Exploring a nanobody's interface with an archaeal toxin-antitoxin repressor

The target is an archaeal cytotoxic translational repressor of a toxin-antitoxin stability system, possibly a single domain of it.

Target sequence: MKMLPAKVISVDELDKDFRVLRRIGLENDFETFKQAVSVEPTRLSGIVRLQGIGEEFYPVYKARKFRCKALNRGGNSGIRVIYTYNPSINEVLIIEIYYKEDKENNDMQRAKKYAIKKN

Starting nanobody, numbered sequentially rather than by an antibody scheme: QVQLQESGGGLVQAGGSLRLSCAASGSLSNVLTMGWYRQAPGKQRELVAAIGSAGDTSYANSVKGRFTISRDNAANTVYLQMNSLKPEDTAVYYCNVLKDEGGYGFDSYWGQGTQVTVSS

Here is the predicted structure of the unmutated complex.
């Protein structure tokens, strides 16, 4: 079966994340990341599965490989993207984007809020 | 770096055919997809067709059954055969390559575009 690349959407709180990150100027880099995750939503290189979400939910991933041209450190830029994938509708949901220099870990409460129950 | 050169665009009557080519050169290891996007005036750029590293293909609903993407791996060239063209297909068509650059992250490369104009 031929599949279209996944649709990529974002949670409302992502606007706040981008306001915090405005100084870095990563909007074009985020478009490239969205293209990559849409093609490889569960096999993207550089992702790890978040622990503590619960086995009744589809995995929530942390992508640790994000090229940010303004930071000029290649894929190990320190930018982290949290997302999950709904296979029922072939859709990636971007939950959070943050810079590890600004905070050590993702917002686990937000990750749990947006985790998607398996059918 | 990847360089992309599109060719094959032009003016064609409705119902006609065109074949677009995109020759890719430069560092072509770890390509995730190659494909075609298009942008009509006043519209956002949209995916037309893509081919993945395993040869799997995907198409926009508006072109299914009329367009065929293919790839010649030896020539690093991707093709878009466009049949049964409609005025609605009028747009600038862009070749795209998406790469996993390893430690450098993901990167997306675009050609300069080729105009396709379909007259009634």
């Amino acid at each position: 079966m031929k599949m279209l690349p996944a649709k990529v959407i974002s949670v409302d709180e992502l606007d706040k994340d981008f306001r915090v990150l405005r100084r870095i100027g990563l909007e074009n880099d985020f478009e490239t990341f969205k293209q990559a995750v849409s093609v490889e939503p569960t096999r993207l290189s550089g992702i790890v599965r978040l622990q503590g979400i619960g086995e009744e939910f589809y995995p929530v991933y942390k992508a640790r490989k994000f090229r940010c041209k303004a930071l000029n450190r290649g894929g190990n830029s320190g930018i982290r993207v949290i997302y999950t994938y709904n296979p029922s509708i072939n859709e990636v949901l971007i939950i959070e984007i943050y810079y590890k220099e600004d905070k050590e870990n993702n917002d686990m409460q937000r990750a749990k809020k947006y985790a998607i129950k398996k059918n | 770096q990847v360089q992309l050169q599109e060719s094959g665009g032009g003016l064609v009557q409705a119902g006609g055919s065109l074949r677009l080519s995109c020759a890719a050169s430069g560092s072509l290891s770890n390509v995730l997809t190659m494909g075609w996007y298009r942008q009509a005036p006043g519209k956002q750029r949209e995916l037309v067709a893509a081919i993945g590293s395993a040869g799997d293909t995907s198409y926009a609903n508006s072109v299914k059954g009329r367009f065929t993407i293919s790839r010649d791996n030896a020539a690093n060239t991707v093709y878009l055969q466009m049949n049964s063209l409609k005025p609605e297909d009028t747009a600038v068509y862009y070749c795209n390559v998406l790469k996993d650059e390893g430690g450098y992250g993901f990167d997306s490369y675009w050609g300069q575009g080729t105009q396709v104009t379909v007259s009634s």

All structures and outcomes here are computer predictions, untested by experiment.

1. The starting design is the first baseline. In its CDR3, G102 hydrogen-bonds through its backbone to target K65, G103 and Y104 bond to the backbone of target G75, and G105 grazes that region. Is predicted binding gained or reduced with G102Y, G103N, Y104W and G105D? Greatly reduced. The mutant has no reliable docked position. Losing three glycines may prevent the loop from bending as it needs to, though no single replacement can be blamed.

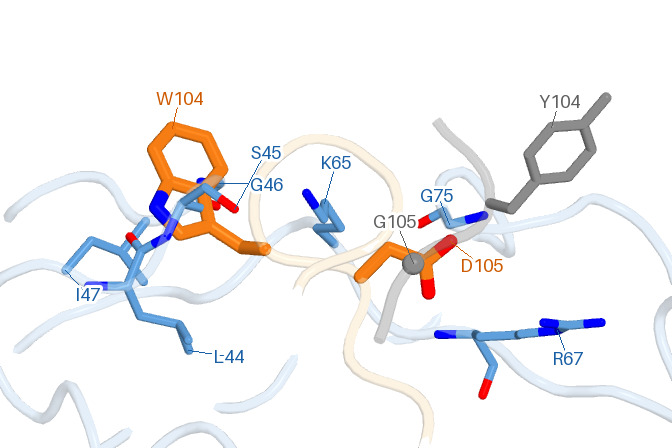
Y104W and G105D, overlaid on the earlier pose near target K65, R67 and G75, with old side chains gray, new ones orange and target residues blue. The close-ups each come from a single predicted structure, whose polar contacts are dashed; a bond that most other predictions lack is treated as absent in the text.

2. Binder L98, in CDR3, rests against Q35 and A36 on a target helix. What's the effect of L98I on predicted binding? Strongly negative. Isoleucine touches the same residues, and contacts even appear elsewhere, including a salt bridge from binder D56 to target R43. The contacts don't explain the loss; perhaps branching so near the backbone fits poorly here.

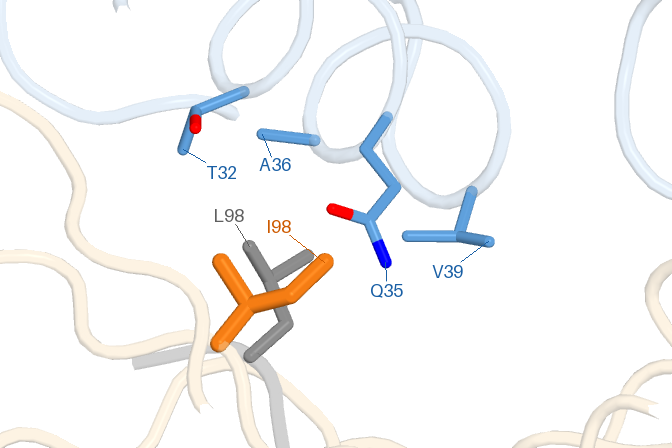
L98I beside target T32, Q35, A36 and V39.

3. Binder N96, at the base of CDR3, hydrogen-bonds to target Q35. Does N96V reduce how well the binder is predicted to hold on? Yes, the hold is reduced. Valine only brushes Q35 and has no polar group to offer its amide. A new hydrogen bond from binder S108 to target T32 apparently fails to compensate.

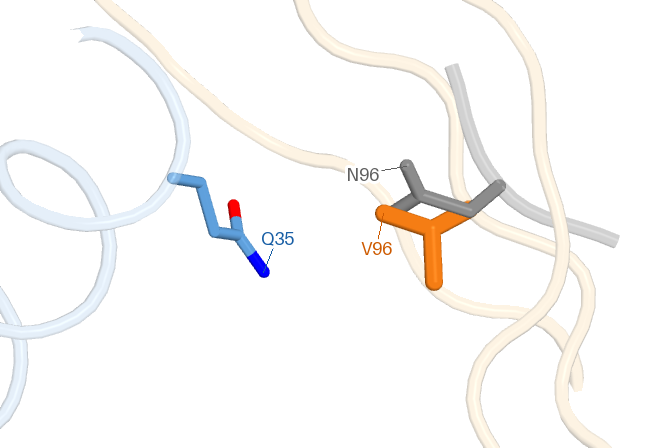
N96V beside target Q35.

4. Suppose someone swapped in N96I, at the same asparagine that bonds to target Q35. Would that be an upgrade for predicted binding? No, a large downgrade. No dependable pose emerges. Like valine, isoleucine cannot supply the side-chain hydrogen bond, and its extra bulk may add crowding.

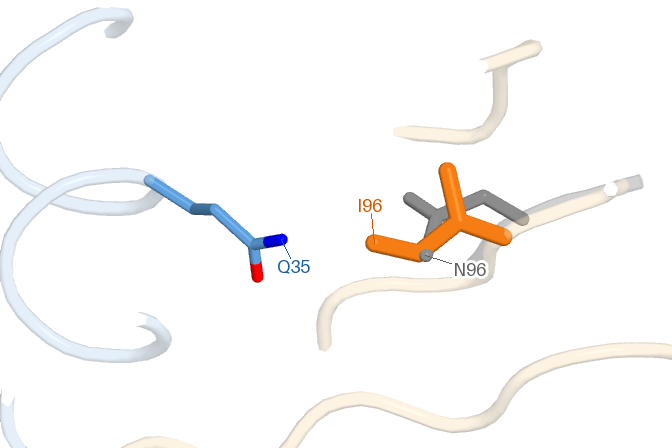
N96I beside target Q35.

5. The ring of binder F106, in CDR3, lies against target A36, L44 and K65. Is modelled binding gained or reduced with F106K? Reduced. Lysine still touches A36 and L44 and hydrogen-bonds to target S45, but K65 loses its salt bridge with binder D100 and its hydrogen bond with binder G102. A positive charge beside K65 probably disturbs this cluster.

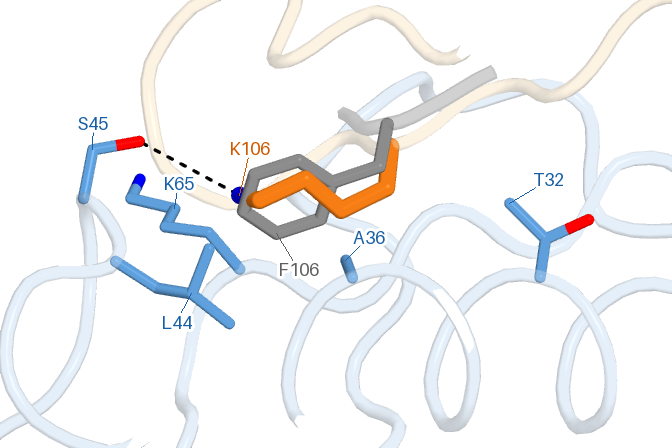
F106K among target A36, L44, S45 and K65.

6. Return to binder L98, which leans on target Q35 and A36. What does L98Y do to predicted binding? The effect is strongly negative. The complex can no longer be placed with confidence. A rigid aromatic ring may be too large for the space leucine fills against the helix.

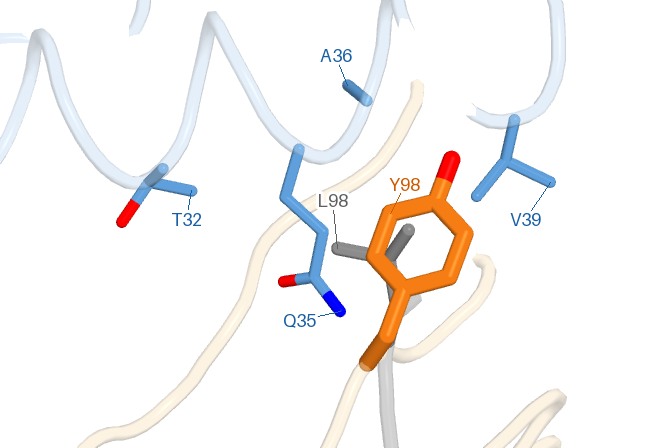
L98Y beside target T32, Q35, A36 and V39.

7. In CDR2, binder S58 touches L4 near the target's N-terminus. Does S58A weaken the predicted hold? No, the hold becomes firmer, and this mutant becomes the baseline. Alanine nestles against target M3 and P5, binder D56 meets target M1, and binder T57 forms backbone hydrogen bonds with M1 and M3. Removing the hydroxyl likely lets this largely nonpolar stretch settle alongside CDR2.

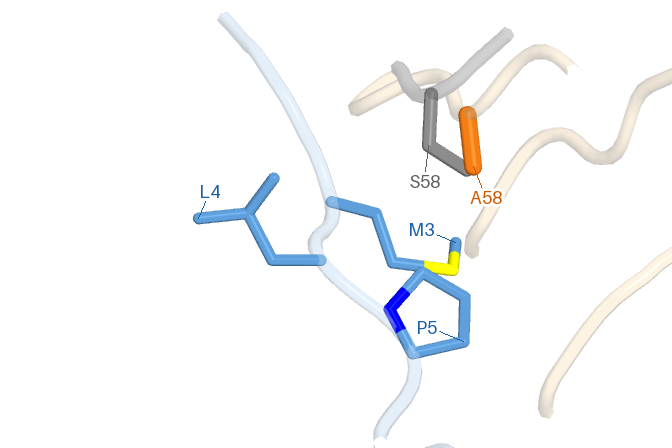
S58A beside target M3, L4 and P5.

8. Binder A58 now touches target M3 and P5, N96 bonds to target Q35, G103 bonds to target G75, and F106 covers target A36, L44 and K65. Would swapping in A58T, N96L, G103A and F106D be an upgrade for modelled binding? No, a severe downgrade, leaving no trustworthy pose. Removing the amide at 96 and putting a charge at 106 both echo earlier losses, but their shares cannot be separated.

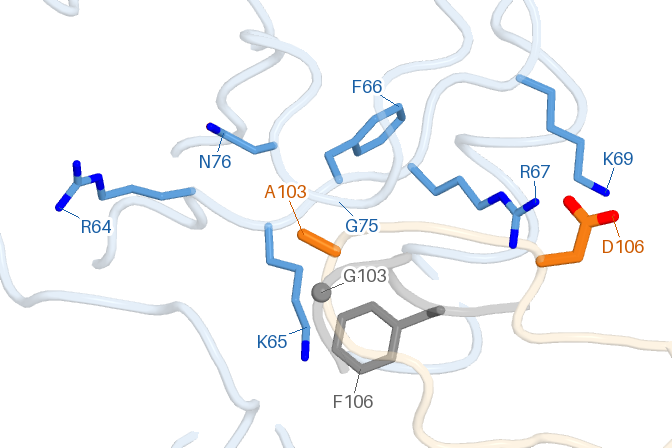
F106D and G103A, overlaid on the earlier pose near target K65, R67, G75 and N76.

9. Binder G52, in CDR2, skims target M3. Binder N96 and S108 bond to target Q35, S108 also touches target T32, and F106 sits on target A36, L44 and K65. Is predicted binding gained or reduced with G52D, N96D, F106Y and S108I? Sharply reduced. The docking becomes uncertain. Altering two partners of Q35 at once is a plausible cause, though the other replacements may contribute.

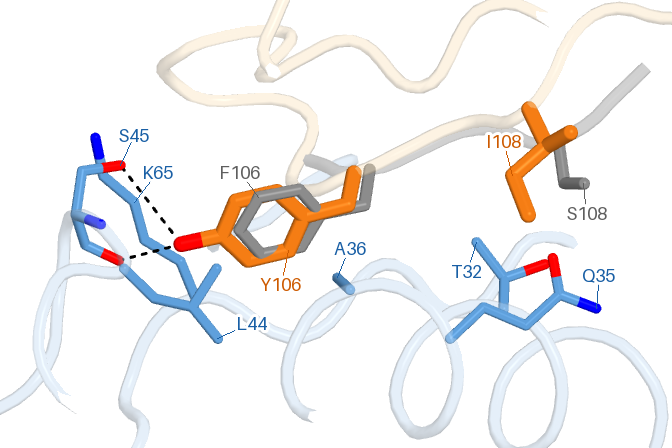
F106Y and S108I near target T32, Q35, A36, L44 and K65.

10. Binder G52 has only that light contact with target M3, and A54 has no steady partner. Binder G103 bonds to target G75, while D107 forms salt bridges with target R67 and K69. What's the effect of G52Y, A54R, G103P and D107E on predicted binding? Positive, and all four enter the baseline. Y52 hydrogen-bonds to the backbone of M3 and lies against target P5, P103 keeps the G75 bond, and E107 keeps both salt bridges. Contacts along the target's N-terminus rearrange, with binder T57 losing its bond to M1. Tyrosine may fill a gap and proline may stiffen the loop, but neither is tested alone. R54 lands near the like charge of target R43, so it may simply be tolerated.

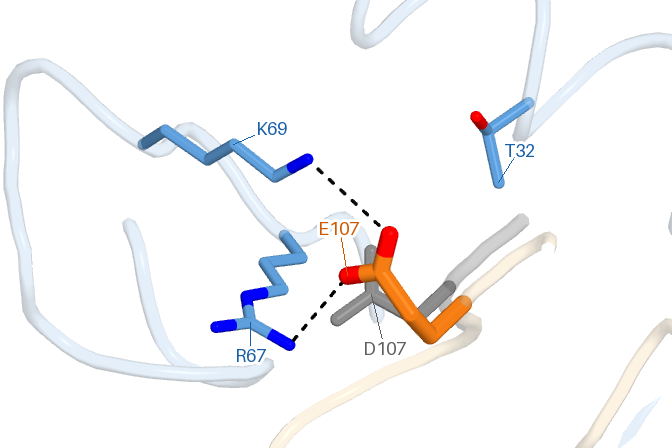
D107E beside target T32, R67 and K69.

11. Binder T33, in CDR1, touches target V39. Does T33M loosen the predicted hold? No, it becomes firmer, and M33 joins the baseline. Methionine keeps the V39 contact, while binder L98 now reaches V39 too, framework L47 reaches target L4, and binder T57 bonds to the backbone of target K2. A longer, flexible, nonpolar side chain probably fits this hydrophobic patch more snugly.

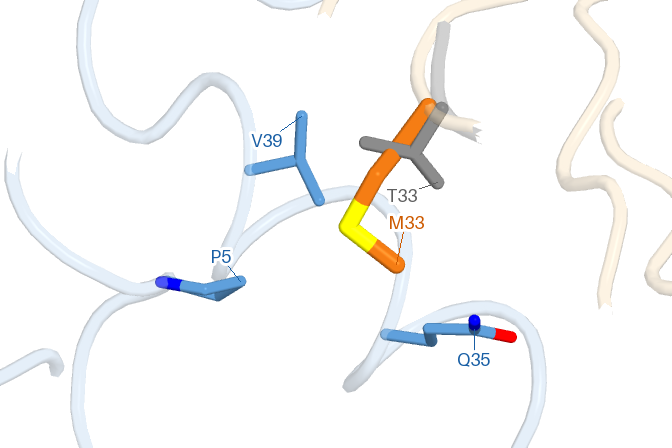
T33M near target P5, Q35 and V39.

12. In this baseline, binder Y104 only grazes target R67, G74 and G75. Suppose someone swapped in Y104I. Would predicted binding get an upgrade? No, more of a wash, and the baseline stays. Isoleucine leans on R67 and makes a backbone hydrogen bond with G75. The tyrosine ring seems to contribute little.

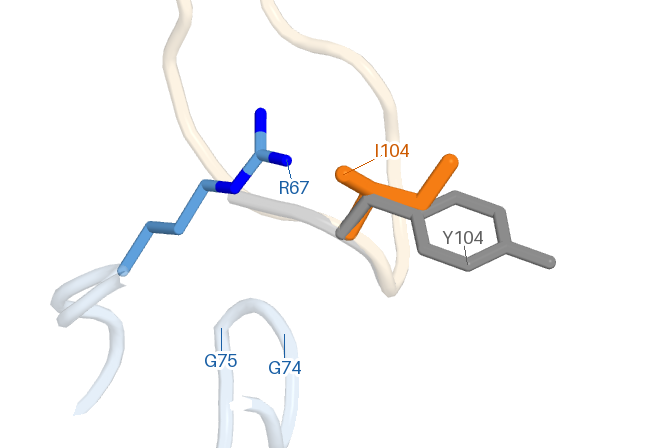
Y104I beside target R67, G74 and G75.

13. Binder L98 now contacts target Q35, A36 and V39. Is computed binding gained or reduced with L98K? Heavily reduced. Lysine keeps Q35 and V39 but loses A36. Binder Y37 and N96 lose their hydrogen bonds to Q35, and binder E107 loses its salt bridge to target K69. A charge in this snug, largely nonpolar site probably unsettles its neighbors.

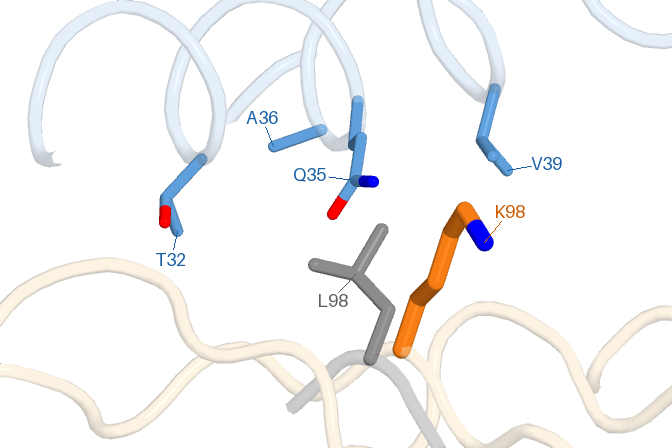
L98K beside target T32, Q35, A36 and V39.

14. Binder Y52 touches target K2, P5 and V39 and bonds to target M3, while D100 pairs with target K65. Binder Y104 skims the target's G75 loop, and F106 covers target A36, L44, S45 and K65. What's the predicted effect of Y52I, D100R, Y104L and F106Y on binding? Strongly negative. I52 retains only P5, R100 pairs with target E40 instead, and L104 contacts target G74 and G75. Y106 hydrogen-bonds to E40 and S45 but leaves K65. The new bonds seemingly cannot offset the lost grip on K65 and the N-terminus, though the individual effects are unknown.

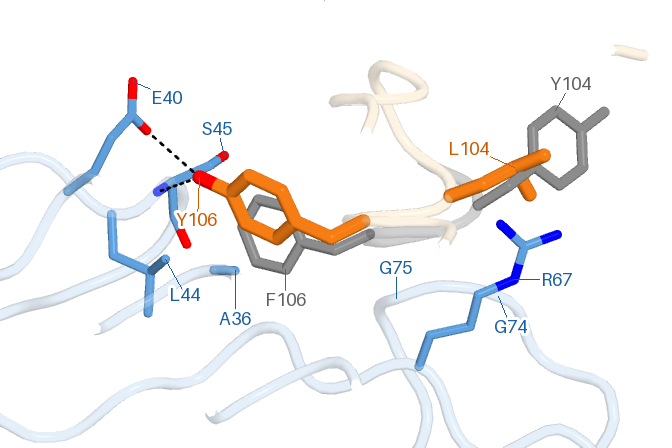
F106Y and Y104L near target A36, E40, L44, S45, G74 and G75.

15. Consider binder Y104 again, with its faint contacts to target R67, G74 and G75. Does Y104K reduce the modelled hold? No, the hold is essentially unaffected, and tyrosine stays in the baseline. Lysine makes the same backbone bond to G75 as isoleucine did. That such different residues fare alike suggests the side chain matters little here.

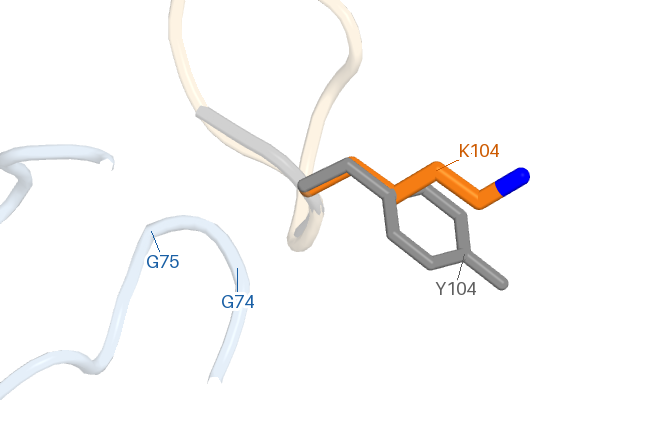
Y104K beside target G74 and G75.

16. Binder R54 sits near target R43, A58 rests on target L4, Y59 brushes L4, and Y104 grazes the target's G75 loop. Would R54S, A58L, Y59T and Y104I be an upgrade for predicted binding? No, a steep downgrade. S54 barely reaches target K2, L58 presses on L4 and P5, T59 has no steady contact, and I104 behaves as before. Binder M33, Y37 and L47 lose their contacts with target V39, Q35 and L4, respectively. Since Y104I alone was neutral, suspicion falls on CDR2, where the bulkier L58 may wedge the surfaces apart.

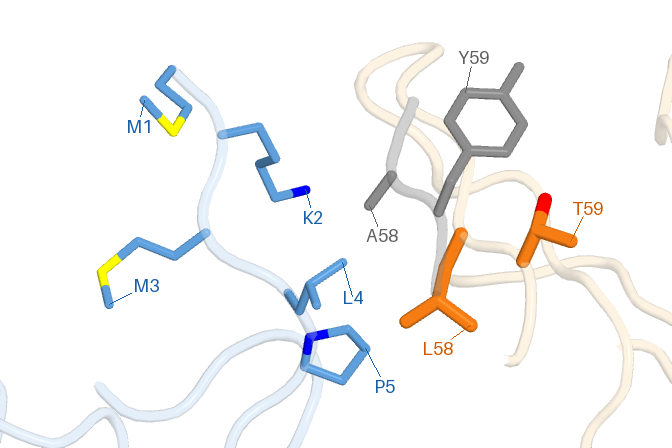
A58L and Y59T along target M1 to P5.

17. Binder T57 bonds to the backbone of target K2, L98 contacts target Q35, A36 and V39, G105 skims target K65, R67, G74 and G75, and F106 covers target A36, L44, S45 and K65. Is predicted binding gained or reduced with T57V, L98A, G105F and F106Y? Greatly reduced. V57 loses the backbone bond, A98 keeps only Q35, and binder P103 loses its bond to G75. F105 does meet R67 and G74, and Y106 hydrogen-bonds to S45. Shrinking the sensitive L98 is a likely contributor, but is not tested separately.

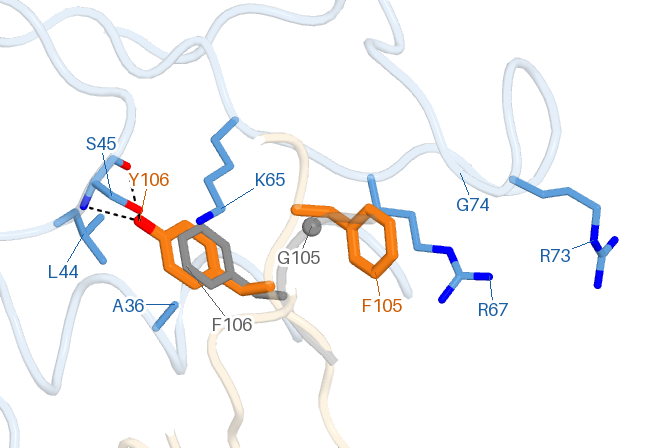
F106Y and G105F near target A36, L44, S45, K65, R67 and G74.

The best design is mutant 11, which carries T33M, G52Y, A54R, S58A, G103P and D107E. It has a confidently modelled interface and is predicted to bind far better than the starting nanobody.

Final sequence: QVQLQESGGGLVQAGGSLRLSCAASGSLSNVLMMGWYRQAPGKQRELVAAIYSRGDTAYANSVKGRFTISRDNAANTVYLQMNSLKPEDTAVYYCNVLKDEGPYGFESYWGQGTQVTVSS

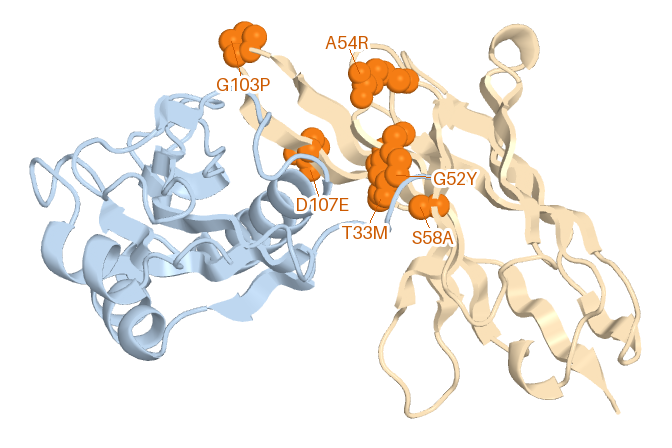
The whole final complex, with the target pale blue, the binder pale orange and side chains that differ from the start as orange spheres.

Against the target helix bearing Q35, A36 and V39, the predictions favor well-fitted nonpolar side chains: methionine at binder position 33, leucine at 98 and phenylalanine at 106, which also covers target L44. Target Q35 is best served by hydrogen-bond partners, here binder Y37, N96 and S108.

Along the target's N-terminus, the predictions favor a small alanine at binder position 58, accompanied by Y52, L47 and the backbone of T57. Target K65, R67 and K69 are met by acidic binder residues at 100 and 107, while the CDR3 backbone at 102 and 103 holds target K65 and G75. Binder position 104 accepts quite different side chains.

The predictions argue against valine or isoleucine at 96, isoleucine, tyrosine or lysine at 98, and lysine at 106. They also suggest caution with a bulky residue at 58, tyrosine at 106 and replacing the glycines at 102 and 105, although those changes appear only in combinations.